# Mutating a nanobody against the oxidoreductase YuxK

The target was the putative DCC family thiol-disulfide oxidoreductase YuxK from Actinomycetota.

Target sequence: MIAGRPLLVFDGDCAFCTTWARRGQRWLGLEHVEPWQFLDLDELGLTQDECEQAVQWVTDDGDHCAAEFAVIASLRHAGGVWAVLGSVMALPGIRQLAGVVYRLVAKYRHKLPGGTPACSLPRVDPD

Starting nanobody, numbered sequentially along the chain: QVQLVESGGGLVQAGGSLRLSCAASGITLSTYNNGWYRQAPGKERELVAGIKSKDDSIYYADSVKGRFTISRDNAKNTVYLQMNSLKPEDTAVYYCAALRLLPGPSLYWGQGTQVTVSS

Structure prediction before any mutation:
Amino acid sequence: MIAGRPLLVFDGDCAFCTTWARRGQRWLGLEHVEPWQFLDLDELGLTQDECEQAVQWVTDDGDHCAAEFAVIASLRHAGGVWAVLGSVMALPGIRQLAGVVYRLVAKYRHKLPGGTPACSLPRVDPD
Amino acid sequence: QVQLVESGGGLVQAGGSLRLSCAASGITLSTYNNGWYRQAPGKERELVAGIKSKDDSIYYADSVKGRFTISRDNAKNTVYLQMNSLKPEDTAVYYCAALRLLPGPSLYWGQGTQVTVSS
């Protein structure tokens, strides 16, 4: 499949989302990470509302998943130690916790510093 | 081979105007989603304006709405960004981009053109 997949889709109007999508792209070596505003969502089987609510991962098969599942999928795609981390995050219990954390961050993303380096958020990092 | 060449950047005083051009060769821009990105010092690259190929719908970031206008001249295979009422915070390197997901994945970037707005 060479149709620009797999693809991570983020909200380009959200500075926090843009910063972490681009950082994740660099860390994981992801080939295609684009804001939904620049994409033809109907070609991807996505809606604007889905993309505004959570990050999306579009697979080679044209399926998609969102939120913590998209994070897990992107990690597994990256391979190596990242794939191990993704598999750990997929475990029962851990996956649900990741989902709760994701939804809290998404709910309050307007109060988080957009474009700020990760060091400006150390009070929220887990030990 | 595919090339996107930006021009029109420079130094301008606040309140001034610039028109950026992105001339393409090796591809037909009208079959791609065309866009302008910018990257200010210390920030990540962000989408400023775009035109989608399917329906010619236009997107502007909230920070530039009403001040910037994106347009395309298919005969010249060129996309433009008219920047009016420029502010110091518009200072960045501006990049032209062309994206198409089908029939194959294609994302092309220009070299970038510096826009500096003095107060």

Nothing here was measured; all structures and outcomes were computed predictions.

## Trial 1: G35W and P105G

G35W with P105G was predicted to be strongly detrimental to binding relative to the starting design. In the binder, G35 of CDR1 had grazed target F38, and P105 of CDR3 had rested on target A3. The variant could not be placed reliably on the target. A tryptophan may have crowded F38, but the glycine could also have loosened CDR3. The starting sequence remained the working design.

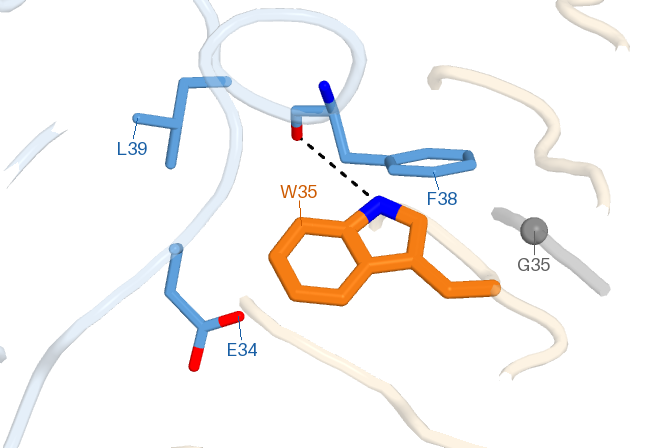
G35W near target E34, F38 and L39, with the old side chain gray, the new one orange and target residues blue. Each close-up shows one of several predicted models, with close polar atoms joined by dashes; some don't hold up in repeat predictions, and the text doesn't count them.

## Trial 2: N34Q and G35F

The variant with N34Q and G35F had much lower predicted affinity than the working design and was dropped. Both CDR1 positions had only brushed target F38, and no dependable binding mode emerged after the change. This second aromatic substitution suggested little spare room at position 35, although neither was tested alone.

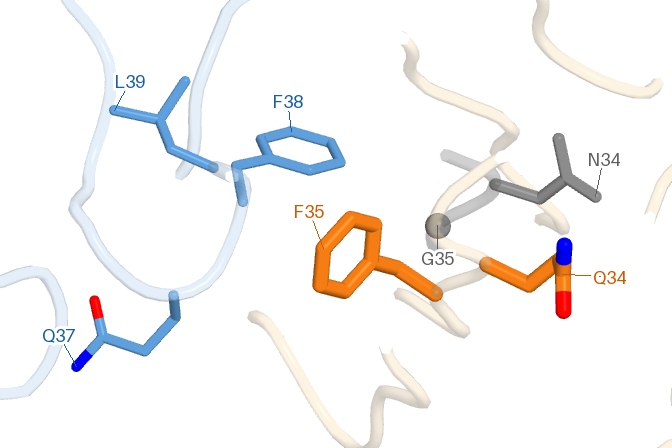
G35F and N34Q beside target Q37, F38 and L39.

## Trial 3: G104M

G104M produced modelled binding about equal to that of the working design and was not kept. This CDR3 glycine had lightly touched target I2 and A3, whereas the methionine found no consistent partner. Framework residue E44 gained a salt bridge to target R23, without a net benefit.

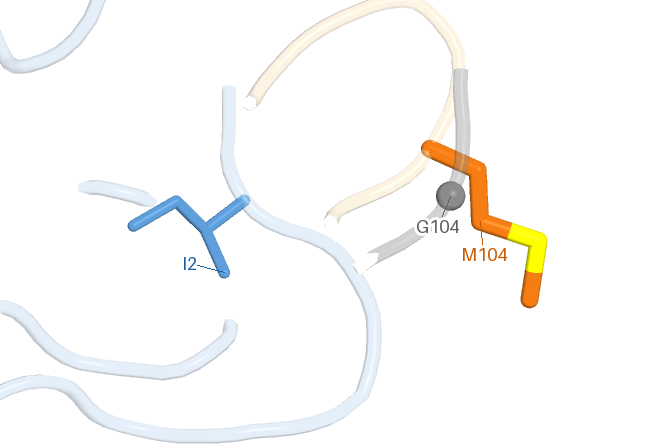
G104M shown with target I2.

## Trial 4: L101P

L101P was expected to harm binding relative to the working design, so the leucine stayed. From CDR3 it had made a hydrophobic contact with target L44, and the proline variant had no trustworthy placement. Proline shortens the side chain and restricts the backbone, and either effect could have mattered.

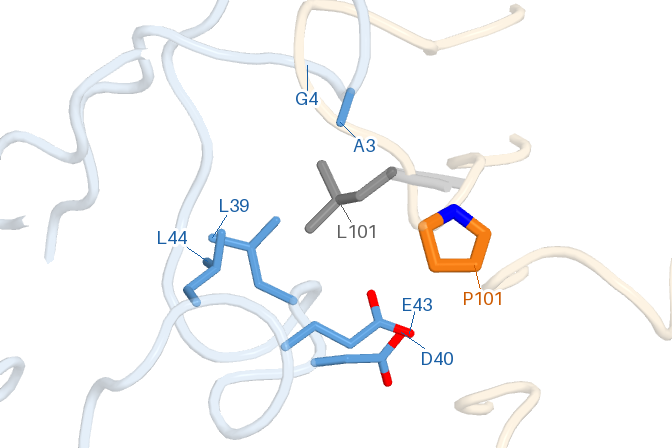
L101P laid onto the earlier design's pose, near target L39, D40, E43 and L44.

## Trial 5: Y59R

For Y59R, computed affinity fell far below that of the working design, and the mutation was discarded. The CDR2 tyrosine had hydrogen-bonded to target D13 while lying against both D13 and Q37. Arginine might seem a natural partner for an aspartate, yet the docking became uncertain. The site may prefer a ring bearing a polar group to a long, flexible cation.

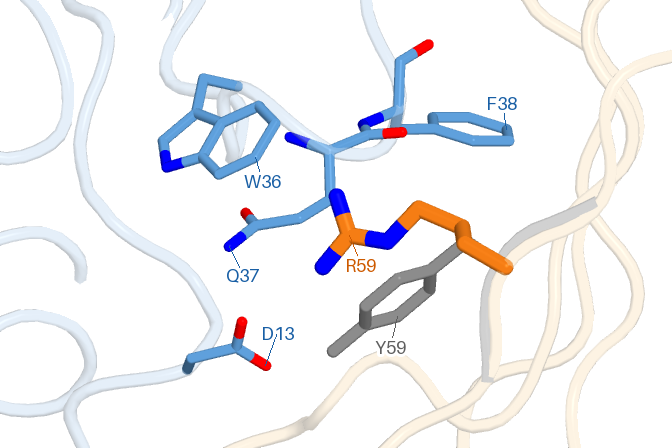
Y59R superimposed on the earlier design's pose, with target D13, W36, Q37 and F38.

## Trial 6: K52R

K52R gave looser predicted binding than the working design and was set aside. The CDR2 lysine had donated a hydrogen bond to the backbone of target L39, and with arginine the complex was poorly defined. Since the charge was preserved, the size or hydrogen-bonding geometry of the lysine tip probably mattered.

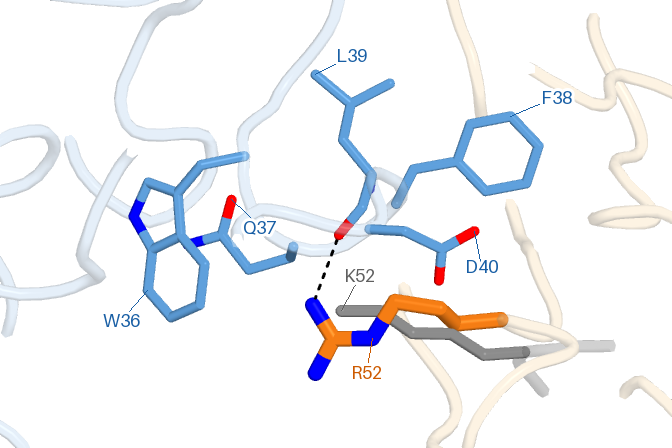
K52R alongside target residues W36 to D40.

## Trial 7: P105I

P105I was predicted to benefit binding relative to the working design and was carried forward. The proline had sat against target A3, while the isoleucine leaned on H32 in a target strand. Elsewhere, binder E44 gained packing against target T19 and a salt bridge to target R23, and binder L101 met target D40. Replacing proline frees a backbone NH and relaxes the loop, which, together with the branched hydrophobic side chain, may have let the nanobody seat better.

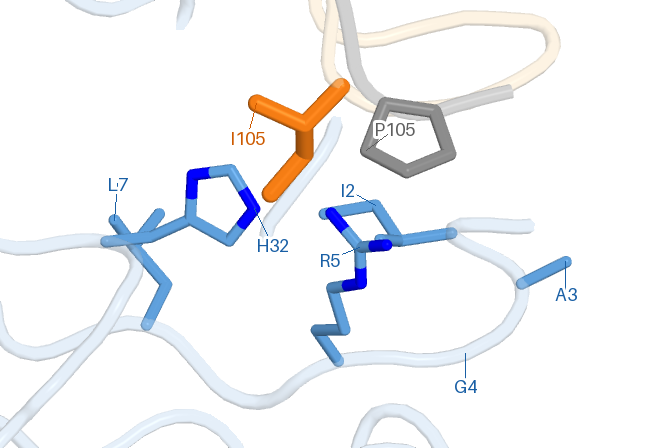
P105I among target I2, A3, R5, L7 and H32.

## Trial 8: K52V and L99M

The variant carrying K52V and L99M showed far lower modelled affinity than the working design and was rejected. Binder K52 had bonded to the backbone of target L39, and L99 in CDR3 had nestled against target F38 and L39. No convincing complex remained. Valine cannot supply the lysine's hydrogen bond, a plausible cause, though the methionine may have contributed.

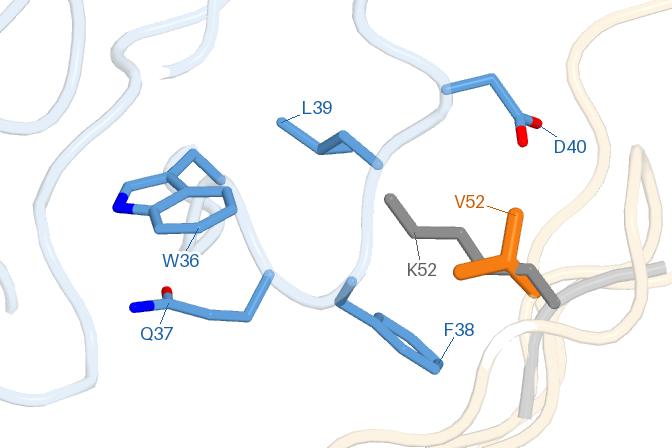
K52V laid onto the earlier design's pose, beside target residues W36 to D40.

## Trial 9: K52Q and I105S

K52Q with I105S produced much looser computed binding than the working design, and neither was kept. They replaced the binder's lysine at the target L39 backbone and its isoleucine at target H32, leaving the bound orientation unresolved. Every variant lacking K52 had fared worse, but here the small, polar serine could equally have cost hydrophobic packing.

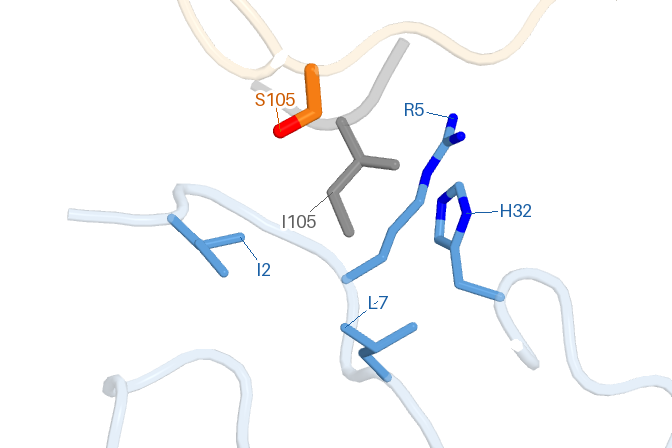
I105S overlaid on the earlier design's pose, with target I2, R5, L7 and H32.

## Trial 10: G104M

G104M, now next to I105, was expected to help binding relative to the working design and was adopted. The glycine had no persistent target contact in this background, and the methionine just reached target A3, while binder K54 stopped packing against target E43. These small shifts hardly explained the gain. The same mutation had been neutral beside P105, so its value seemingly depended on how its neighbor shaped the loop.

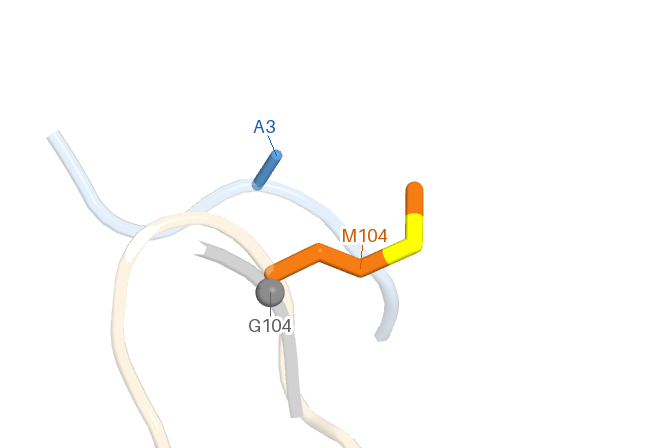
G104M shown with target A3.

## Trial 11: I105L

With I105L, predicted affinity was lower than that of the working design, so isoleucine was retained. By now binder I105 both touched target H32 and shared a main-chain hydrogen bond with target A3. Leucine preserved the H32 contact but lost that bond. As the two residues are isomers, shape was the likely difference, with branching close to the backbone perhaps holding the loop in register.

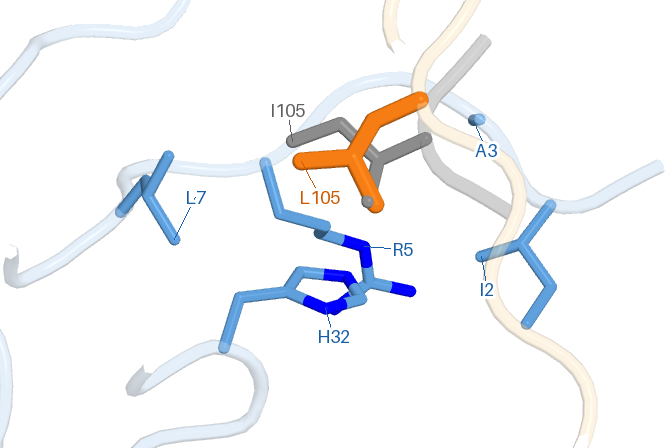
I105L among target I2, A3, R5, L7 and H32.

## Trial 12: Y59H and L102R

Y59H with L102R yielded tighter modelled binding than the working design, and both were carried forward. The histidine kept the tyrosine's hydrogen bond to target D13 and its contact with target Q37, but no longer packed against D13.

In CDR3, L102 had lain against target M1 and E43. The arginine formed a salt bridge with E43, hydrogen-bonded to the M1 backbone and packed against target I2. A long cationic side chain looked better suited than leucine to this partly acidic patch, although the paired change left each mutation's share unknown.

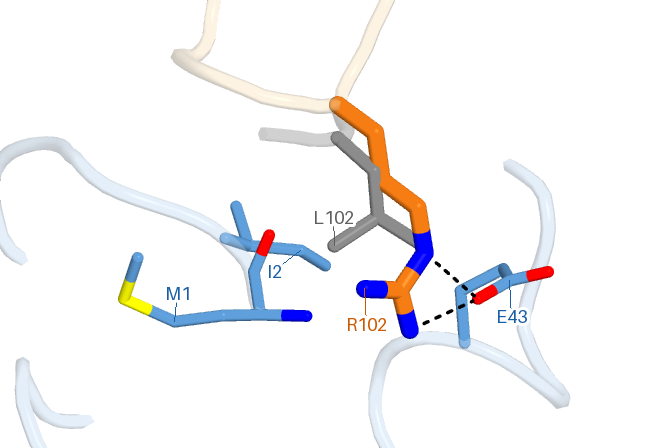
L102R with target M1, I2 and E43.

## Trial 13: P103L

P103L was predicted to impair binding relative to the working design and was not taken up. This CDR3 position kept its main-chain hydrogen bond to target A3, but neighboring R102 lost its interactions with target M1, I2 and E43. Binder D62 also came near the similarly charged target D13, while binder L101 gained contact with target L39. The rigid proline had probably helped to aim the arginine.

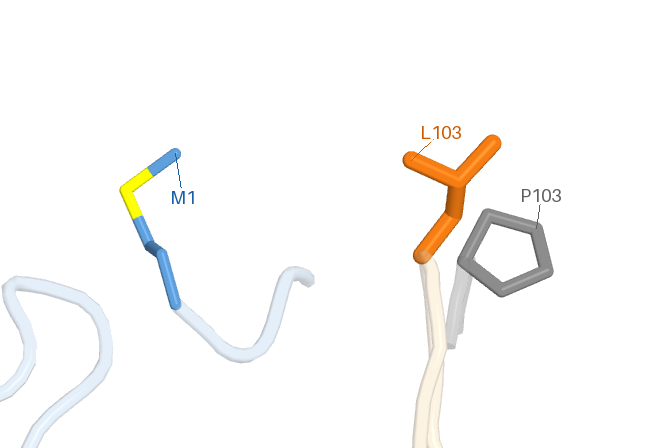
P103L shown with target M1.

## Trial 14: R102Y

The R102Y variant had lower computed affinity than the working design, so arginine stayed. Tyrosine only skimmed target M1 and E43, giving up the salt bridge, the M1 hydrogen bond and the packing on target I2. Binder P103 and I105 lost their backbone bonds to target A3, and binder M104 its packing there. A new contact between binder L101 and target L39 did not compensate. The arginine apparently helped fasten this whole stretch to the target's N-terminus.

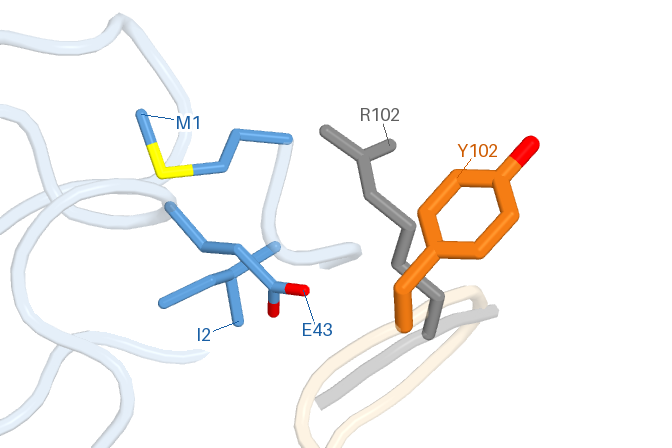
R102Y with target M1, I2 and E43.

## Trial 15: A97V

A97V led to looser predicted binding than the working design and was dropped. At the base of CDR3, both alanine and valine contacted target F38, and the variant even added a hydrogen bond from binder Y37 to target E34. The contacts did not account for the loss, though the larger valine may have fitted less comfortably against the ring.

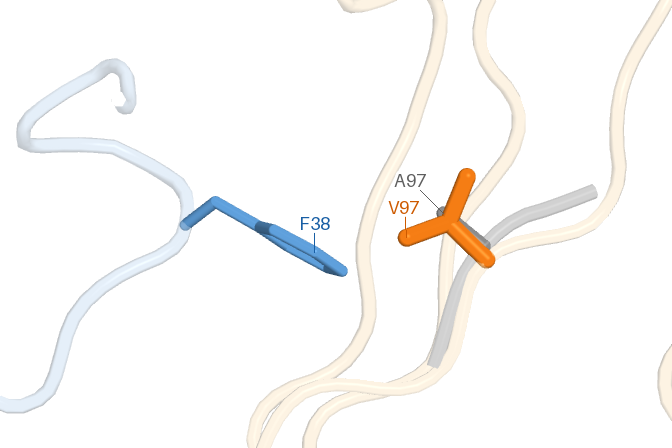
A97V next to target F38.

## Trial 16: N33W

N33W was expected to be highly damaging to binding relative to the working design and was discarded. The CDR1 asparagine had packed against target F38 and hydrogen-bonded to both its backbone and target D40. With tryptophan, no credible pose was found. A bulky indole presumably could not reproduce the compact amide's bonding in that space.

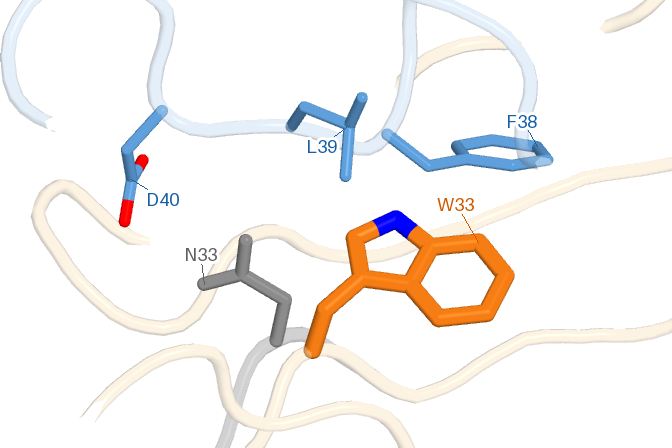
N33W beside target F38, L39 and D40.

## Trial 17: L107Y

For L107Y, modelled affinity was far lower than for the working design, and the leucine was kept. This CDR3 residue had made only glancing contact with target E34 and F38. Tyrosine packed against E34 and hydrogen-bonded to it, and binder Y37 gained a bond to the same glutamate. However, binder P103 and I105 lost their backbone bonds to target A3, and binder R102 came off target I2. Engaging E34 seemed to pull the loop away from more valuable interactions.

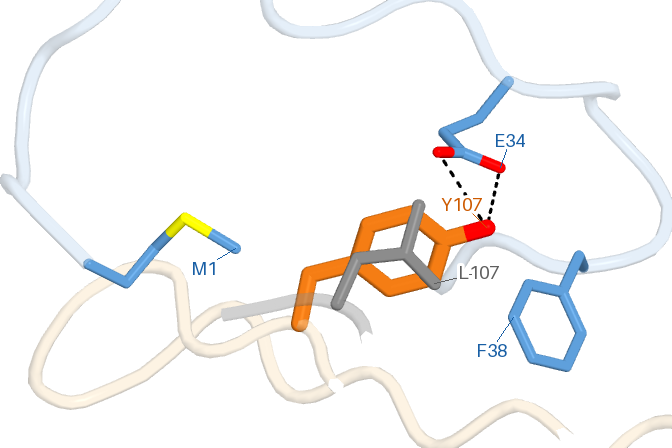
L107Y with target M1, E34 and F38.

## Trial 18: L99I

L99I resulted in weaker computed binding than the working design and was not retained. The leucine had covered target F38 and L39, whereas isoleucine touched E34 and F38. Packing was also lost between binder N33, R102 and M104 and target F38, I2 and A3, respectively. Moving the side-chain branch may have nudged both CDR1 and CDR3 out of position.

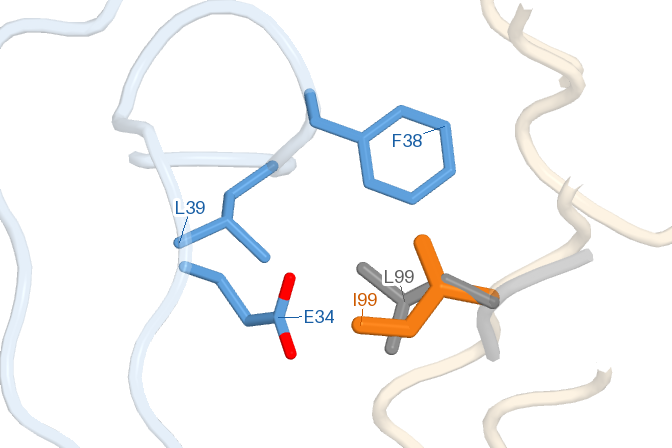
L99I near target E34, F38 and L39.

## The final design

The best design combined Y59H, L102R, G104M and P105I. It was predicted to bind far better than the starting nanobody, with moderate confidence in the modelled interface.

Final sequence: QVQLVESGGGLVQAGGSLRLSCAASGITLSTYNNGWYRQAPGKERELVAGIKSKDDSIHYADSVKGRFTISRDNAKNTVYLQMNSLKPEDTAVYYCAALRLRPMISLYWGQGTQVTVSS

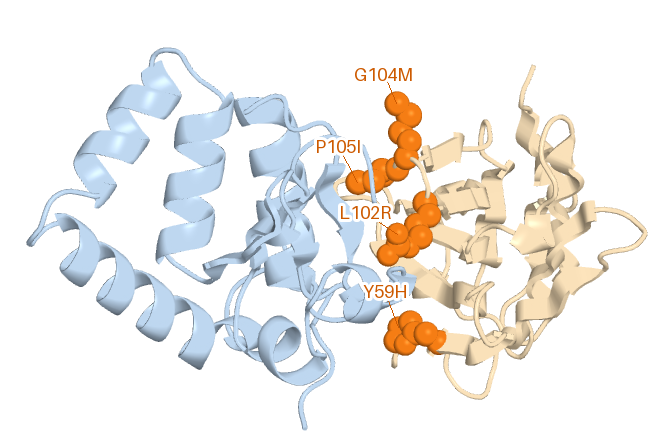
The whole final complex, with the target pale blue, the binder pale orange and side chains that differ from the start as orange spheres.

## What this target wants from a binder

The predictions favored a close fit around target F38, supplied by binder N33, Y37, L47, A97 and L99. Position 97 did better small, and position 99 as leucine, while binder L101 added hydrophobic contact with target I2 and L44. Polar groups bordered this core: the amide of binder N33 bonded to the target F38 backbone and D40, binder K52 to the target L39 backbone, and binder K54 paired with target D42 and E43. At binder position 59, a hydrogen-bonding ring, tyrosine or histidine, suited target D13 and Q37.

The favored CDR3 ran along the target's N-terminus, with main-chain hydrogen bonds to target A3. It had arginine at 102 reaching target E43, proline at 103, isoleucine at 105 against target H32 and, with that isoleucine in place, methionine at 104.

The predictions argued against added bulk near target F38, at binder positions 33 and 97 and probably 35. They also disfavored replacing binder K52, or putting arginine at 59 or proline at 101. New contacts with target E34 appeared only in poorer designs, and were a bad trade where CDR3 lost its hold on the target's N-terminus.